# Fitting a helical minibinder to an actinomycete acyltransferase

The site posed a problem of mixed chemistry. Aromatic and aliphatic side chains on the target's helices lay beside arginines and acidic loops, so a binder had to cover nonpolar surface while accommodating charges of both signs. The target was a phospholipid/glycerol acyltransferase domain-containing protein from Actinomycetota, possibly a single domain of it.

Target sequence: MSFSGVATTRNLLGPLVRAAFRVHVTGAHYLPSHGGVLLIANHPGIADATILTAAAPRPVRVVSEAGALAGAWTALSAATGRIVVGEEDDAFDALRTAVEAVAAGDAVGMFPEGRLPSVDEPHRVAAMGAAYVQVRTGVPVVPVALLGTHGRRPTDPPAPRALIDVVFGQAFRLPAPADPLARGSIVDVAELLRQHLADHVATARARSGRVGLEELSTTRKDGGS

Starting design, a 63-residue minibinder: SKEKLIKKLEREIKRYKELKEKMERLMKETENTDDPEKRLLYDIYRSKYQYKIKESEEELKEL

In silico complex, binder last:
């Protein structure tokens, strides 16, 4: 089976990622060991899909863009059964593949917020893909916080031996919408996914003592504290 | 190099704008059809391409 090849490749990826970085995994027990599940993670760095795949306690197929990484990271990420977002005429293939994978009992990972700082409209609409998968499958969702995975620049991988936290949170379920094919239903679910993820990331960041680079603009604006 | 990255980002922005416009046309062409799921998927990808445009524009500002 193609998924067994993913499991074998993942076994090689784990030691390589842990050699490259100091990875600390928390809450791995929250990810169900079997059955379809959707993981949603924040996306501060370009190596996040690889790090998530390597850190997870079960095989996870991550939905990601073609050509997002360079060199050895791209090859390793591709070998893990990644669901690659195509262009143009195959625009539906990644979401359909993700729905089919989750329905078949696989764990699928997605990045609903992307790598941009939070803005009013784009971050909500970026989560619509994850919302579509969740609505079509009805599976539980596990939020994942990826901390310390950014590089010096947004396009850089993490520094060698960077301290990285991968924090799995408790699975949650969402009520099925009355009209799952309505845009409004997808937007509403996308906002719920975003809120759950943001809350989980904020909690994980506070417990780790980290300050996210993108938070600096809001933390000290008042100048008085 | 920095100049290579700038040109790559500019090409990506142009490509994503074209894809976004294609999805907008497809949404309009399917407005009155009995295929709401296809129209929904076009809208989802339109939103993705808009997000990619913003992401690439922010990367350009940091260069």
């Amino acid at each position: 089976m193609s998924f067994s090849g993913v499991a074998t490749t993942r076994n090689l990826l784990g030691p390589l990622v842990r050699a490259a970085f100091r990875v600390h995994v928390t809450g791995a027990h929250y990810l169900p060991s079997h059955g379809g599940v959707l993981l949603i993670a924040n996306h501060p760095g370009i190596a996040d899909a690889t790090i998530l795949t390597a850190a997870a306690p079960r095989p996870v197929r991550v939905v990601s863009e073609a050509g997002a990484l360079a060199g050895a990271w791209t090859a390793l990420s591709a070998a893990t059964g990644r669901i690659v977002v195509g262009e143009e005429d195959d625009a539906f293939d990644a979401l359909r593949t993700a729905v089919e994978a989750v329905a078949a009992g696989d764990a699928v990972g997605m990045f609903p917020e992307g790598r941009l700082p939070s803005v009013d409209e784009p971050h909500r609409v970026a989560a619509m893909g994850a919302a579509y998968v969740q609505v079509r499958t009805g599976v539980p969702v596990v939020p994942v916080a990826l901390l310390g995975t950014h590089g010096r620049r947004p396009t850089d991988p993490p520094a060698p031996r960077a301290l990285i936290d991968v924090v799995f949170g408790q699975a949650f379920r969402l009520p099925a919408p009355a009209d799952p094919l309505a845009r409004g239903s997808i937007v509403d679910v996308a906002e719920l996914l975003r809120q759950h993820l943001a809350d989980h990331v904020a909690t994980a960041r506070a417990r780790s003592g980290r300050v996210g680079l993108e938070e600096l603009s809001t933390t000290r604006k008042d100048g008085g504290s | 190099s920095k100049e290579k990255l700038i040109k790559k980002l500019e090409r990506e922005i142009k490509r994503y704008k074209e894809l976004k416009e294609k999805m907008e046309r497809l949404m309009k062409e399917t407005e009155n059809t009995d295929d709401p799921e296809k129209r929904l998927l076009y809208d989802i990808y339109r939103s993705k391409y808009q997000y990619k445009i913003k992401e690439s524009e922010e990367e350009l500002k940091e260069l």

All structures and binding changes here were computational predictions, not observations. At each step, a script made substitutions in the incumbent, the best design so far, and the variant was compared with it.

## Helix 2 and the surface around R183

Step 1 was D43→W, in the binder's second helix, where the aspartate had lain against target R183 in a salt bridge. The predicted change in binding was an increase, and the variant became the incumbent. W43 packed on target M128 as well as R183, and a like-charge approach between binder R46 and R183 disappeared. Covering the methionine and the arginine with a broad ring was probably worth more than the ion pair.

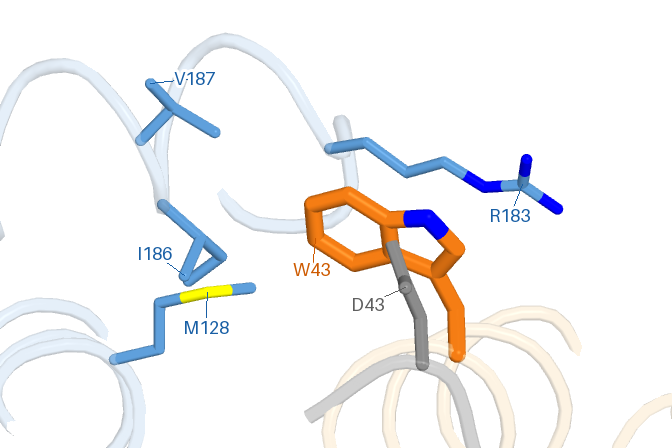
D43→W near target M128 and R183, with the old side chain gray, the new one orange and target residues blue. Throughout, dashed lines are the polar contacts of just the one model drawn; the text counts only contacts that most of the models share.

Step 2 combined M27→F and L41→K. The methionine had grazed target R183, and the leucine had rested on target F92 and Y132. The model suggested that the pair left the binder holding less tightly, so it was dropped. F27 packed on R183, while K41 lay against target L95 and Y132 but no longer F92. A charge among these nonpolar residues was the likelier cost, though neither substitution was tested alone.

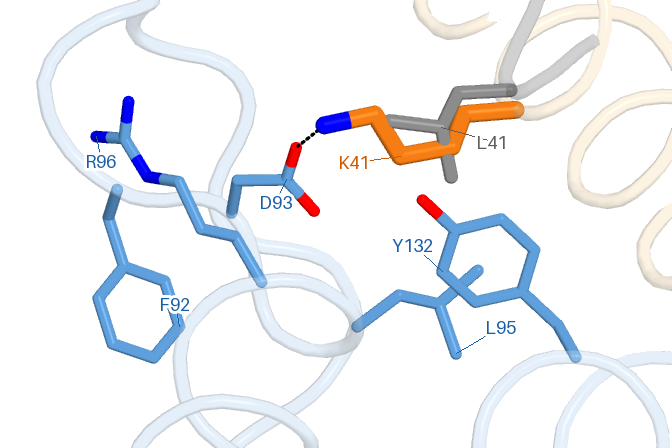
L41→K among target F92, L95 and Y132.

Step 3 made P36→R and S47→N, replacing a proline on target L181 and a serine on target M128. The prediction was a probable improvement, and both were carried forward. R36 kept the L181 contact and added a salt bridge to target D179, whereas N47 only brushed V125 and M128. Arginine plausibly suited this loop by offering both a hydrocarbon stem and a positive tip.

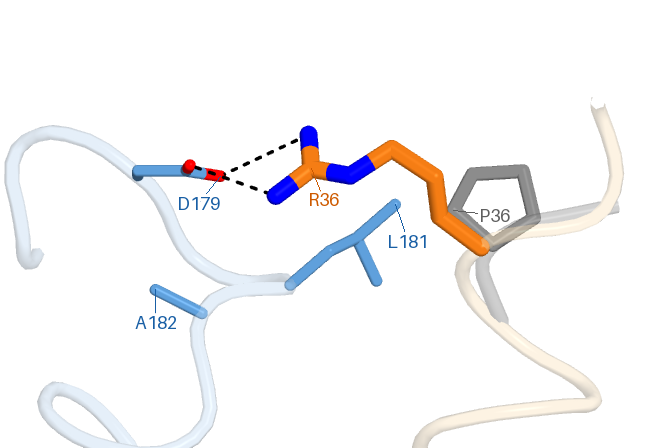
P36→R beside target D179 and L181.

## The middle of helix 2

Step 4 brought W43→S, Y45→Q and K48→Y. The tryptophan had covered target M128 and R183. The tyrosine had packed on target A91, F92 and L95 and hydrogen-bonded to the A91 backbone, and the lysine had paired with target E65. Computed binding decreased, and the incumbent stayed. S43 hydrogen-bonded to R183, Q45 touched A91 and the F92 backbone, and Y48 hydrogen-bonded to E65 while resting on target V85. The new polar contacts apparently failed to repay the packing lost at 43 and 45, but the blame could not be divided.

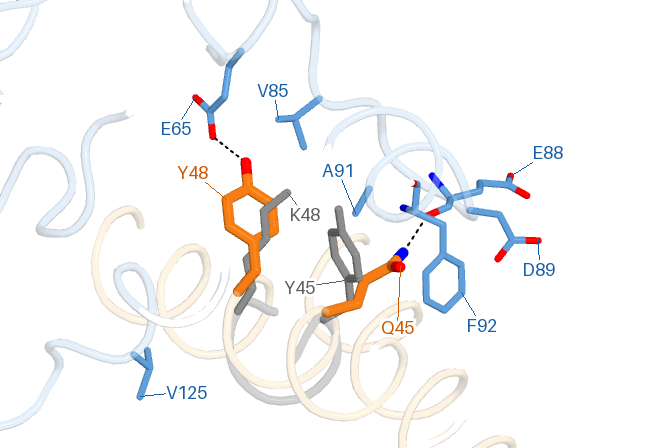
Y45→Q and K48→Y near target E65, V85, A91 and F92.

Step 5 tried W43→F and K54→F, exchanging the ring on target M128 and R183 and a lysine that scarcely reached target D120. The binder was predicted to hold about as tightly as before, and the incumbent was retained. F43 preserved both contacts and added target V187, and F54 met target L116, while binder Y51 lost P122 and V125. Either aromatic ring seemed serviceable at 43, although offsetting effects were possible.

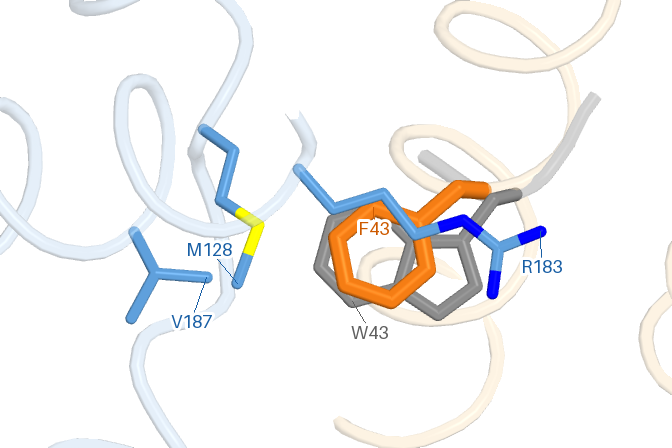
W43→F with target M128, R183 and V187.

Step 6 was Y42→Q with I44→G. The tyrosine had leaned on target F92, and the isoleucine had sat among target M128, Y132 and I186. In the model this was a probable impairment, and it was discarded. Q42 hardly reached F92, and G44 made no stable contact. Both removed nonpolar packing, and glycine may also have loosened the helix.

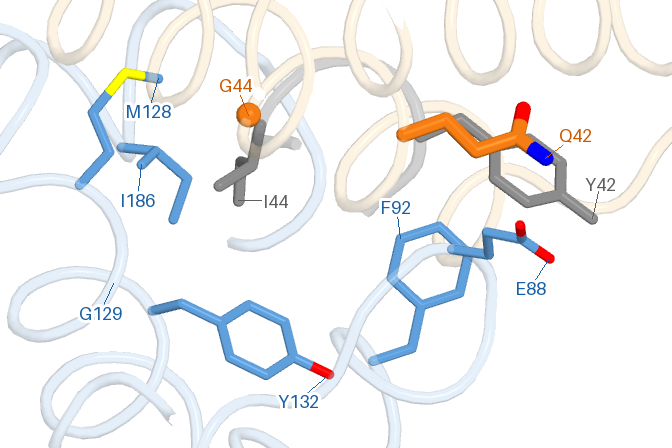
I44→G and Y42→Q facing target F92, M128, Y132 and I186.

## The start of helix 2, near Y132 and L181

Step 7 paired K22→H with E37→Y. The lysine, on helix 1, had formed a salt bridge with target E88. The glutamate had packed against and hydrogen-bonded to target Y132, and paired with R136. The predicted effect on binding was a decrease, so neither was kept. H22 had no lasting partner, and Y37 lay on Y132, R136 and L181 without the polar bonds. Packing seemed a poor replacement for two salt bridges and a hydrogen bond.

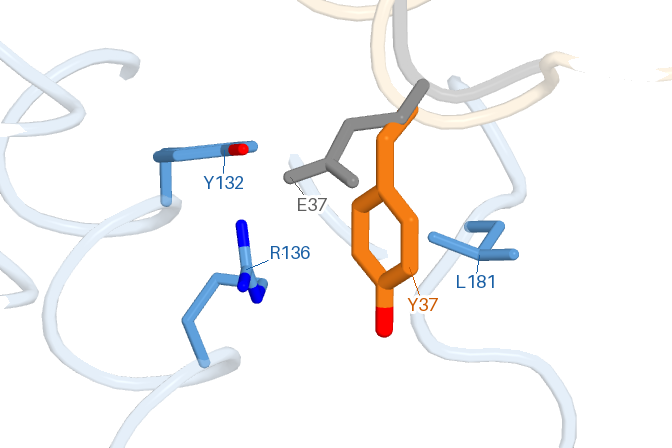
E37→Y against target Y132, R136 and L181.

Step 8 made only R36→F, removing the arginine that bridged to target D179 and rested on L181. The resulting binder was expected to hold less tightly, and R36 stayed. F36 still packed on L181 but could not pair with the aspartate. This isolated substitution supported the inference that the charge at 36 mattered.

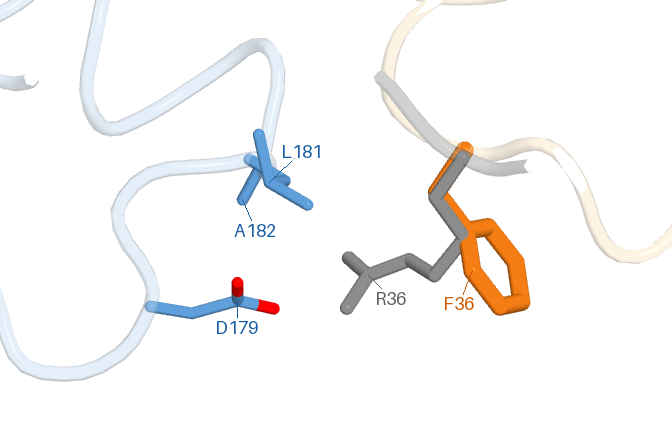
R36→F beside target D179 and L181.

Step 9 introduced L40→K and I44→E. The leucine had touched target Y132, L181, R183 and I186, and the isoleucine M128, Y132 and I186. The prediction was a large impairment, and the variant was rejected. It could not be placed on the target with confidence, so no new contacts could be assigned. Burying two charges in the nonpolar center of the interface was the likely difficulty.

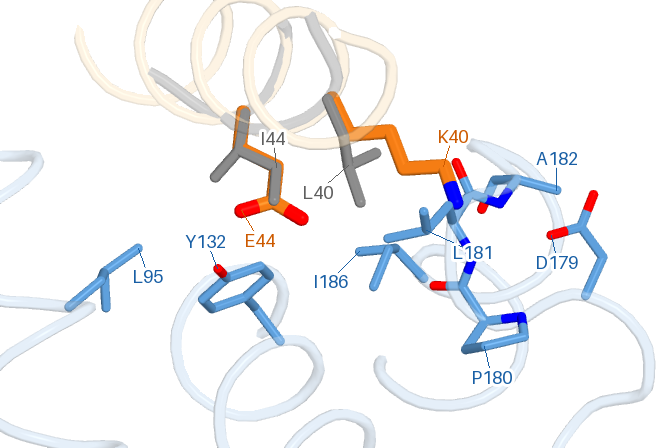
L40→K and I44→E, laid onto the earlier design's pose, near target Y132, L181 and I186.

## The nonpolar surface around F92 and L95

Step 10 combined L41→I, Y45→F and E58→A. The leucine had contacted target F92, L95 and Y132, the tyrosine A91 (including its backbone), F92 and L95, and the glutamate nothing consistently. Computed binding was essentially unchanged, and the incumbent stood. I41 kept the leucine's partners, F45 packed on target V85, A91 and L95, and A58 remained out of contact. The tyrosine's backbone hydrogen bond looked dispensable so long as the patch stayed covered.

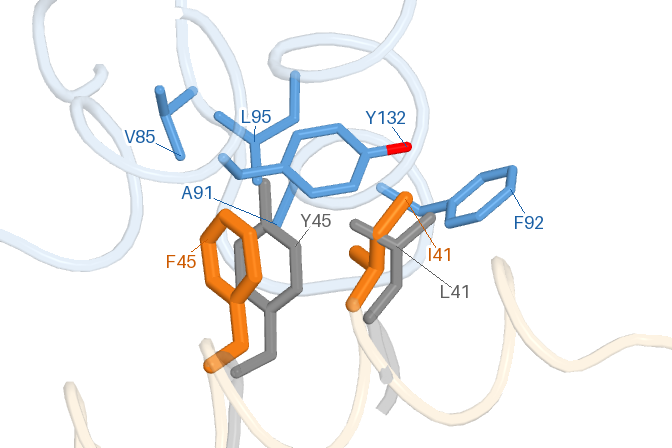
Y45→F and L41→I over target V85, A91, F92, L95 and Y132.

Step 11 made K22→F and I44→Y, replacing the lysine paired with target E88 and the isoleucine among target M128, Y132 and I186. The model indicated looser binding, and the pair was set aside. F22 found no steady partner. Y44 packed on target L95, M128 and G129 but lost Y132 and I186. The ring may have been too large for the isoleucine's place, though the missing salt bridge could also have contributed.

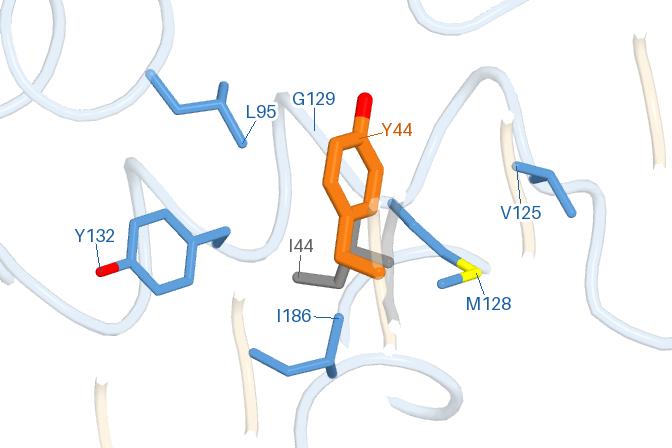
I44→Y among target L95, M128, G129, Y132 and I186.

Step 12 tried L41→W and Y45→E. Both old residues had packed on target F92 and L95, with the leucine also on Y132 and the tyrosine on A91. This was modelled as a probable impairment and was not adopted. W41 touched F92 and Y132, hydrogen-bonding to the latter, while E45 retained only A91. Neither now covered L95, and binder K48 lost its bridge to target E65. A carboxylate was probably ill suited to this greasy patch.

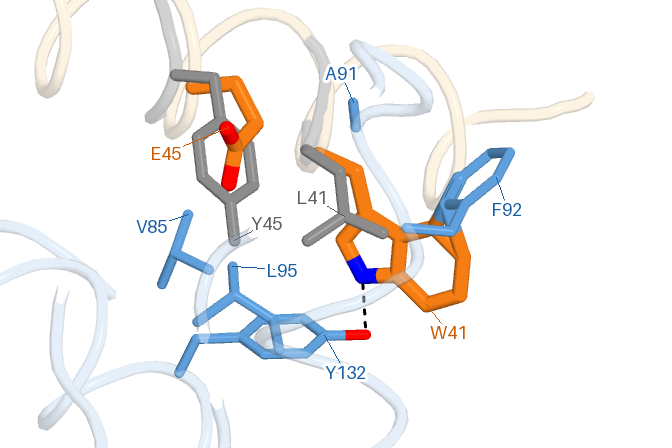
L41→W and Y45→E near target A91, F92, L95 and Y132.

## The flanks of helix 2 and the acidic loops

Step 13 made K38→N and K48→W. The first lysine had no regular partner, and the second had paired with target E65. Predicted binding increased, giving a new incumbent. N38 hydrogen-bonded to target R96, and W48 packed on E65 and A126. Binder R15, K22 and Y45 also gained hydrogen bonds to the target backbone. The gain may have come from this wider settling, and since tyrosine at 48 had belonged to a poorer variant, a ring there was no guarantee.

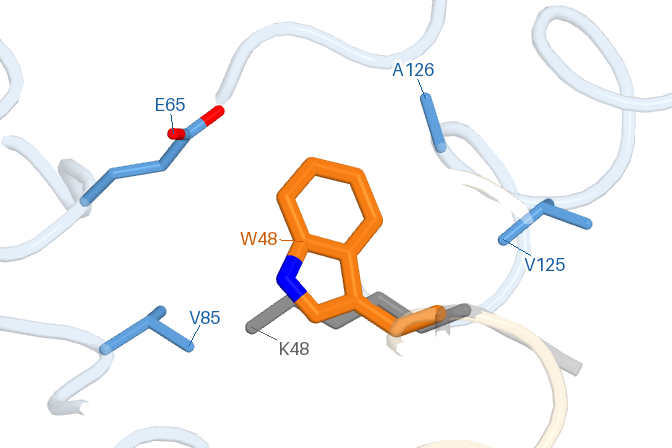
K48→W near target E65, V85 and A126.

Step 14 was Y16→F with E37→G. The tyrosine had just grazed target E87, while the glutamate had packed on target Y132 and L181, hydrogen-bonded to Y132 and paired with R136. The binder was predicted to grip less tightly, so both were dropped. F16 made no steady contact, and G37 only skimmed its former partners. As in step 7, losing the glutamate's polar bonds was a plausible cause, again accompanied by another substitution.

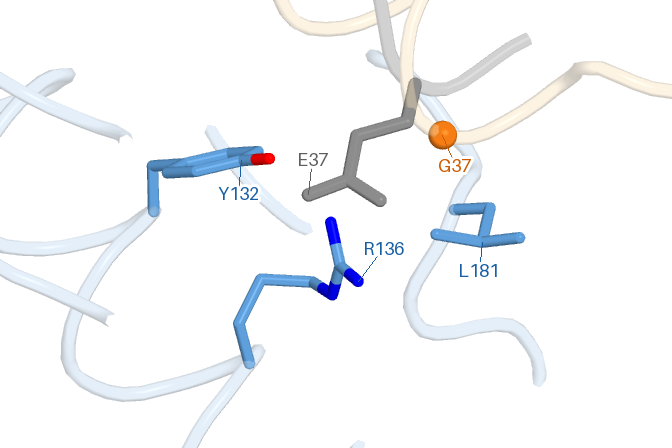
E37→G beside target Y132, R136 and L181.

Step 15 brought E12→K, N38→Y and Y45→I. The glutamate had lacked a steady contact, and the asparagine had hydrogen-bonded to target R96. The tyrosine had packed on target A91, F92 and L95 and hydrogen-bonded to the backbone there. The computed result was a probable improvement, and all three were carried forward. K12 paired with target E65 and lay on E87, Y38 packed on F92, and I45 kept the tyrosine's packing partners. On helix 1, Y16 gained target E65 and G86, and L19 gained D89. Reversing a charge beside acidic loops may have drawn that helix in, but no substitution could be credited alone.

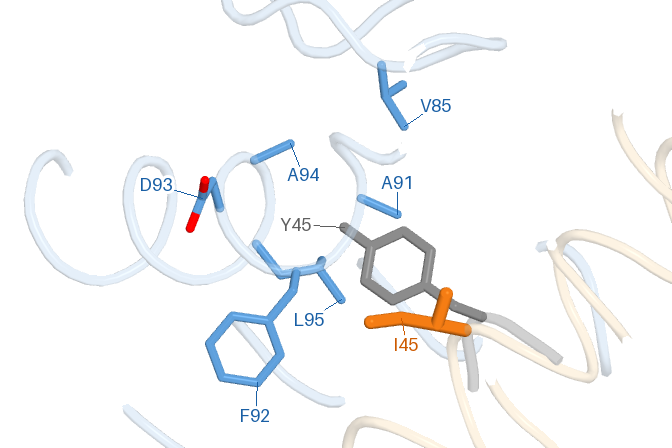
Y45→I over target A91, F92 and L95.

Step 16 made I45→R and E59→Y. The isoleucine had covered target A91, F92 and L95, and the glutamate had paired with target R115. The predicted change in binding was a decrease, and the incumbent remained. R45 lost L95, and Y59 traded the salt bridge for a hydrogen bond to R115 and packing on target P154. Binder K12 also lost E65 and E87. Like glutamine and glutamate before it, arginine at 45 left L95 uncovered, which may have contributed.

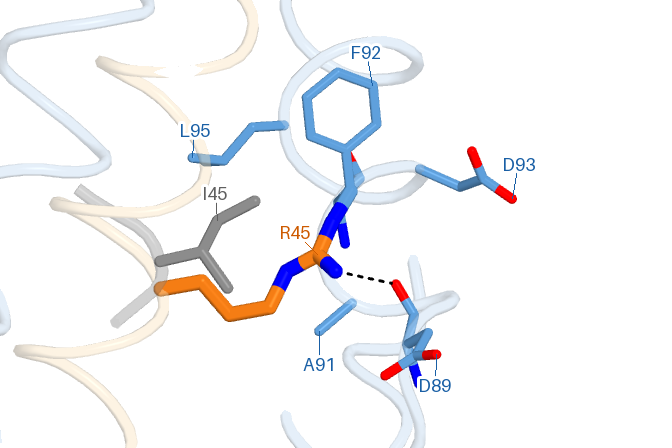
I45→R near target A91, F92 and L95.

## What this target wants

The best design came from step 15. It was predicted to bind far better than the start, with a confidently modelled interface, and carried E12→K, P36→R, K38→Y, D43→W, Y45→I, S47→N and K48→W.

Final design: SKEKLIKKLERKIKRYKELKEKMERLMKETENTDDREYRLLYWIIRNWYQYKIKESEEELKEL

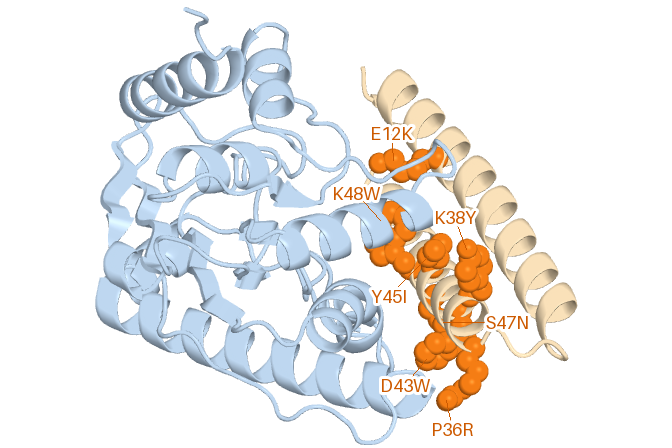
The final complex, with the target pale blue, the binder pale orange and side chains that differ from the start as orange spheres.

The predictions favored a nonpolar stripe along binder helix 2. Aliphatic side chains at 40 and 44 covered target M128, Y132, L181 and I186. Leucine or isoleucine at 41, and a hydrophobic residue at 45, covered the F92 and L95 patch. An aromatic ring at 43 lay over target M128 and R183. Binder Y38, Y42 and W48 extended the packing, though their individual worth was not isolated.

Around that stripe, the predictions favored matched charges: binder R36 with target D179, E37 with Y132 and R136, E59 with R115, and K12 and K22 with the acidic loops. They disfavored charges at 40, 41, 44 or 45, glycine at 37 or 44, bulky rings at 41 or 44, and aromatic replacements for the salt bridges at 22, 36, 37 or 59. Most of those cautions rested on combined substitutions, with R36→F the one tested alone.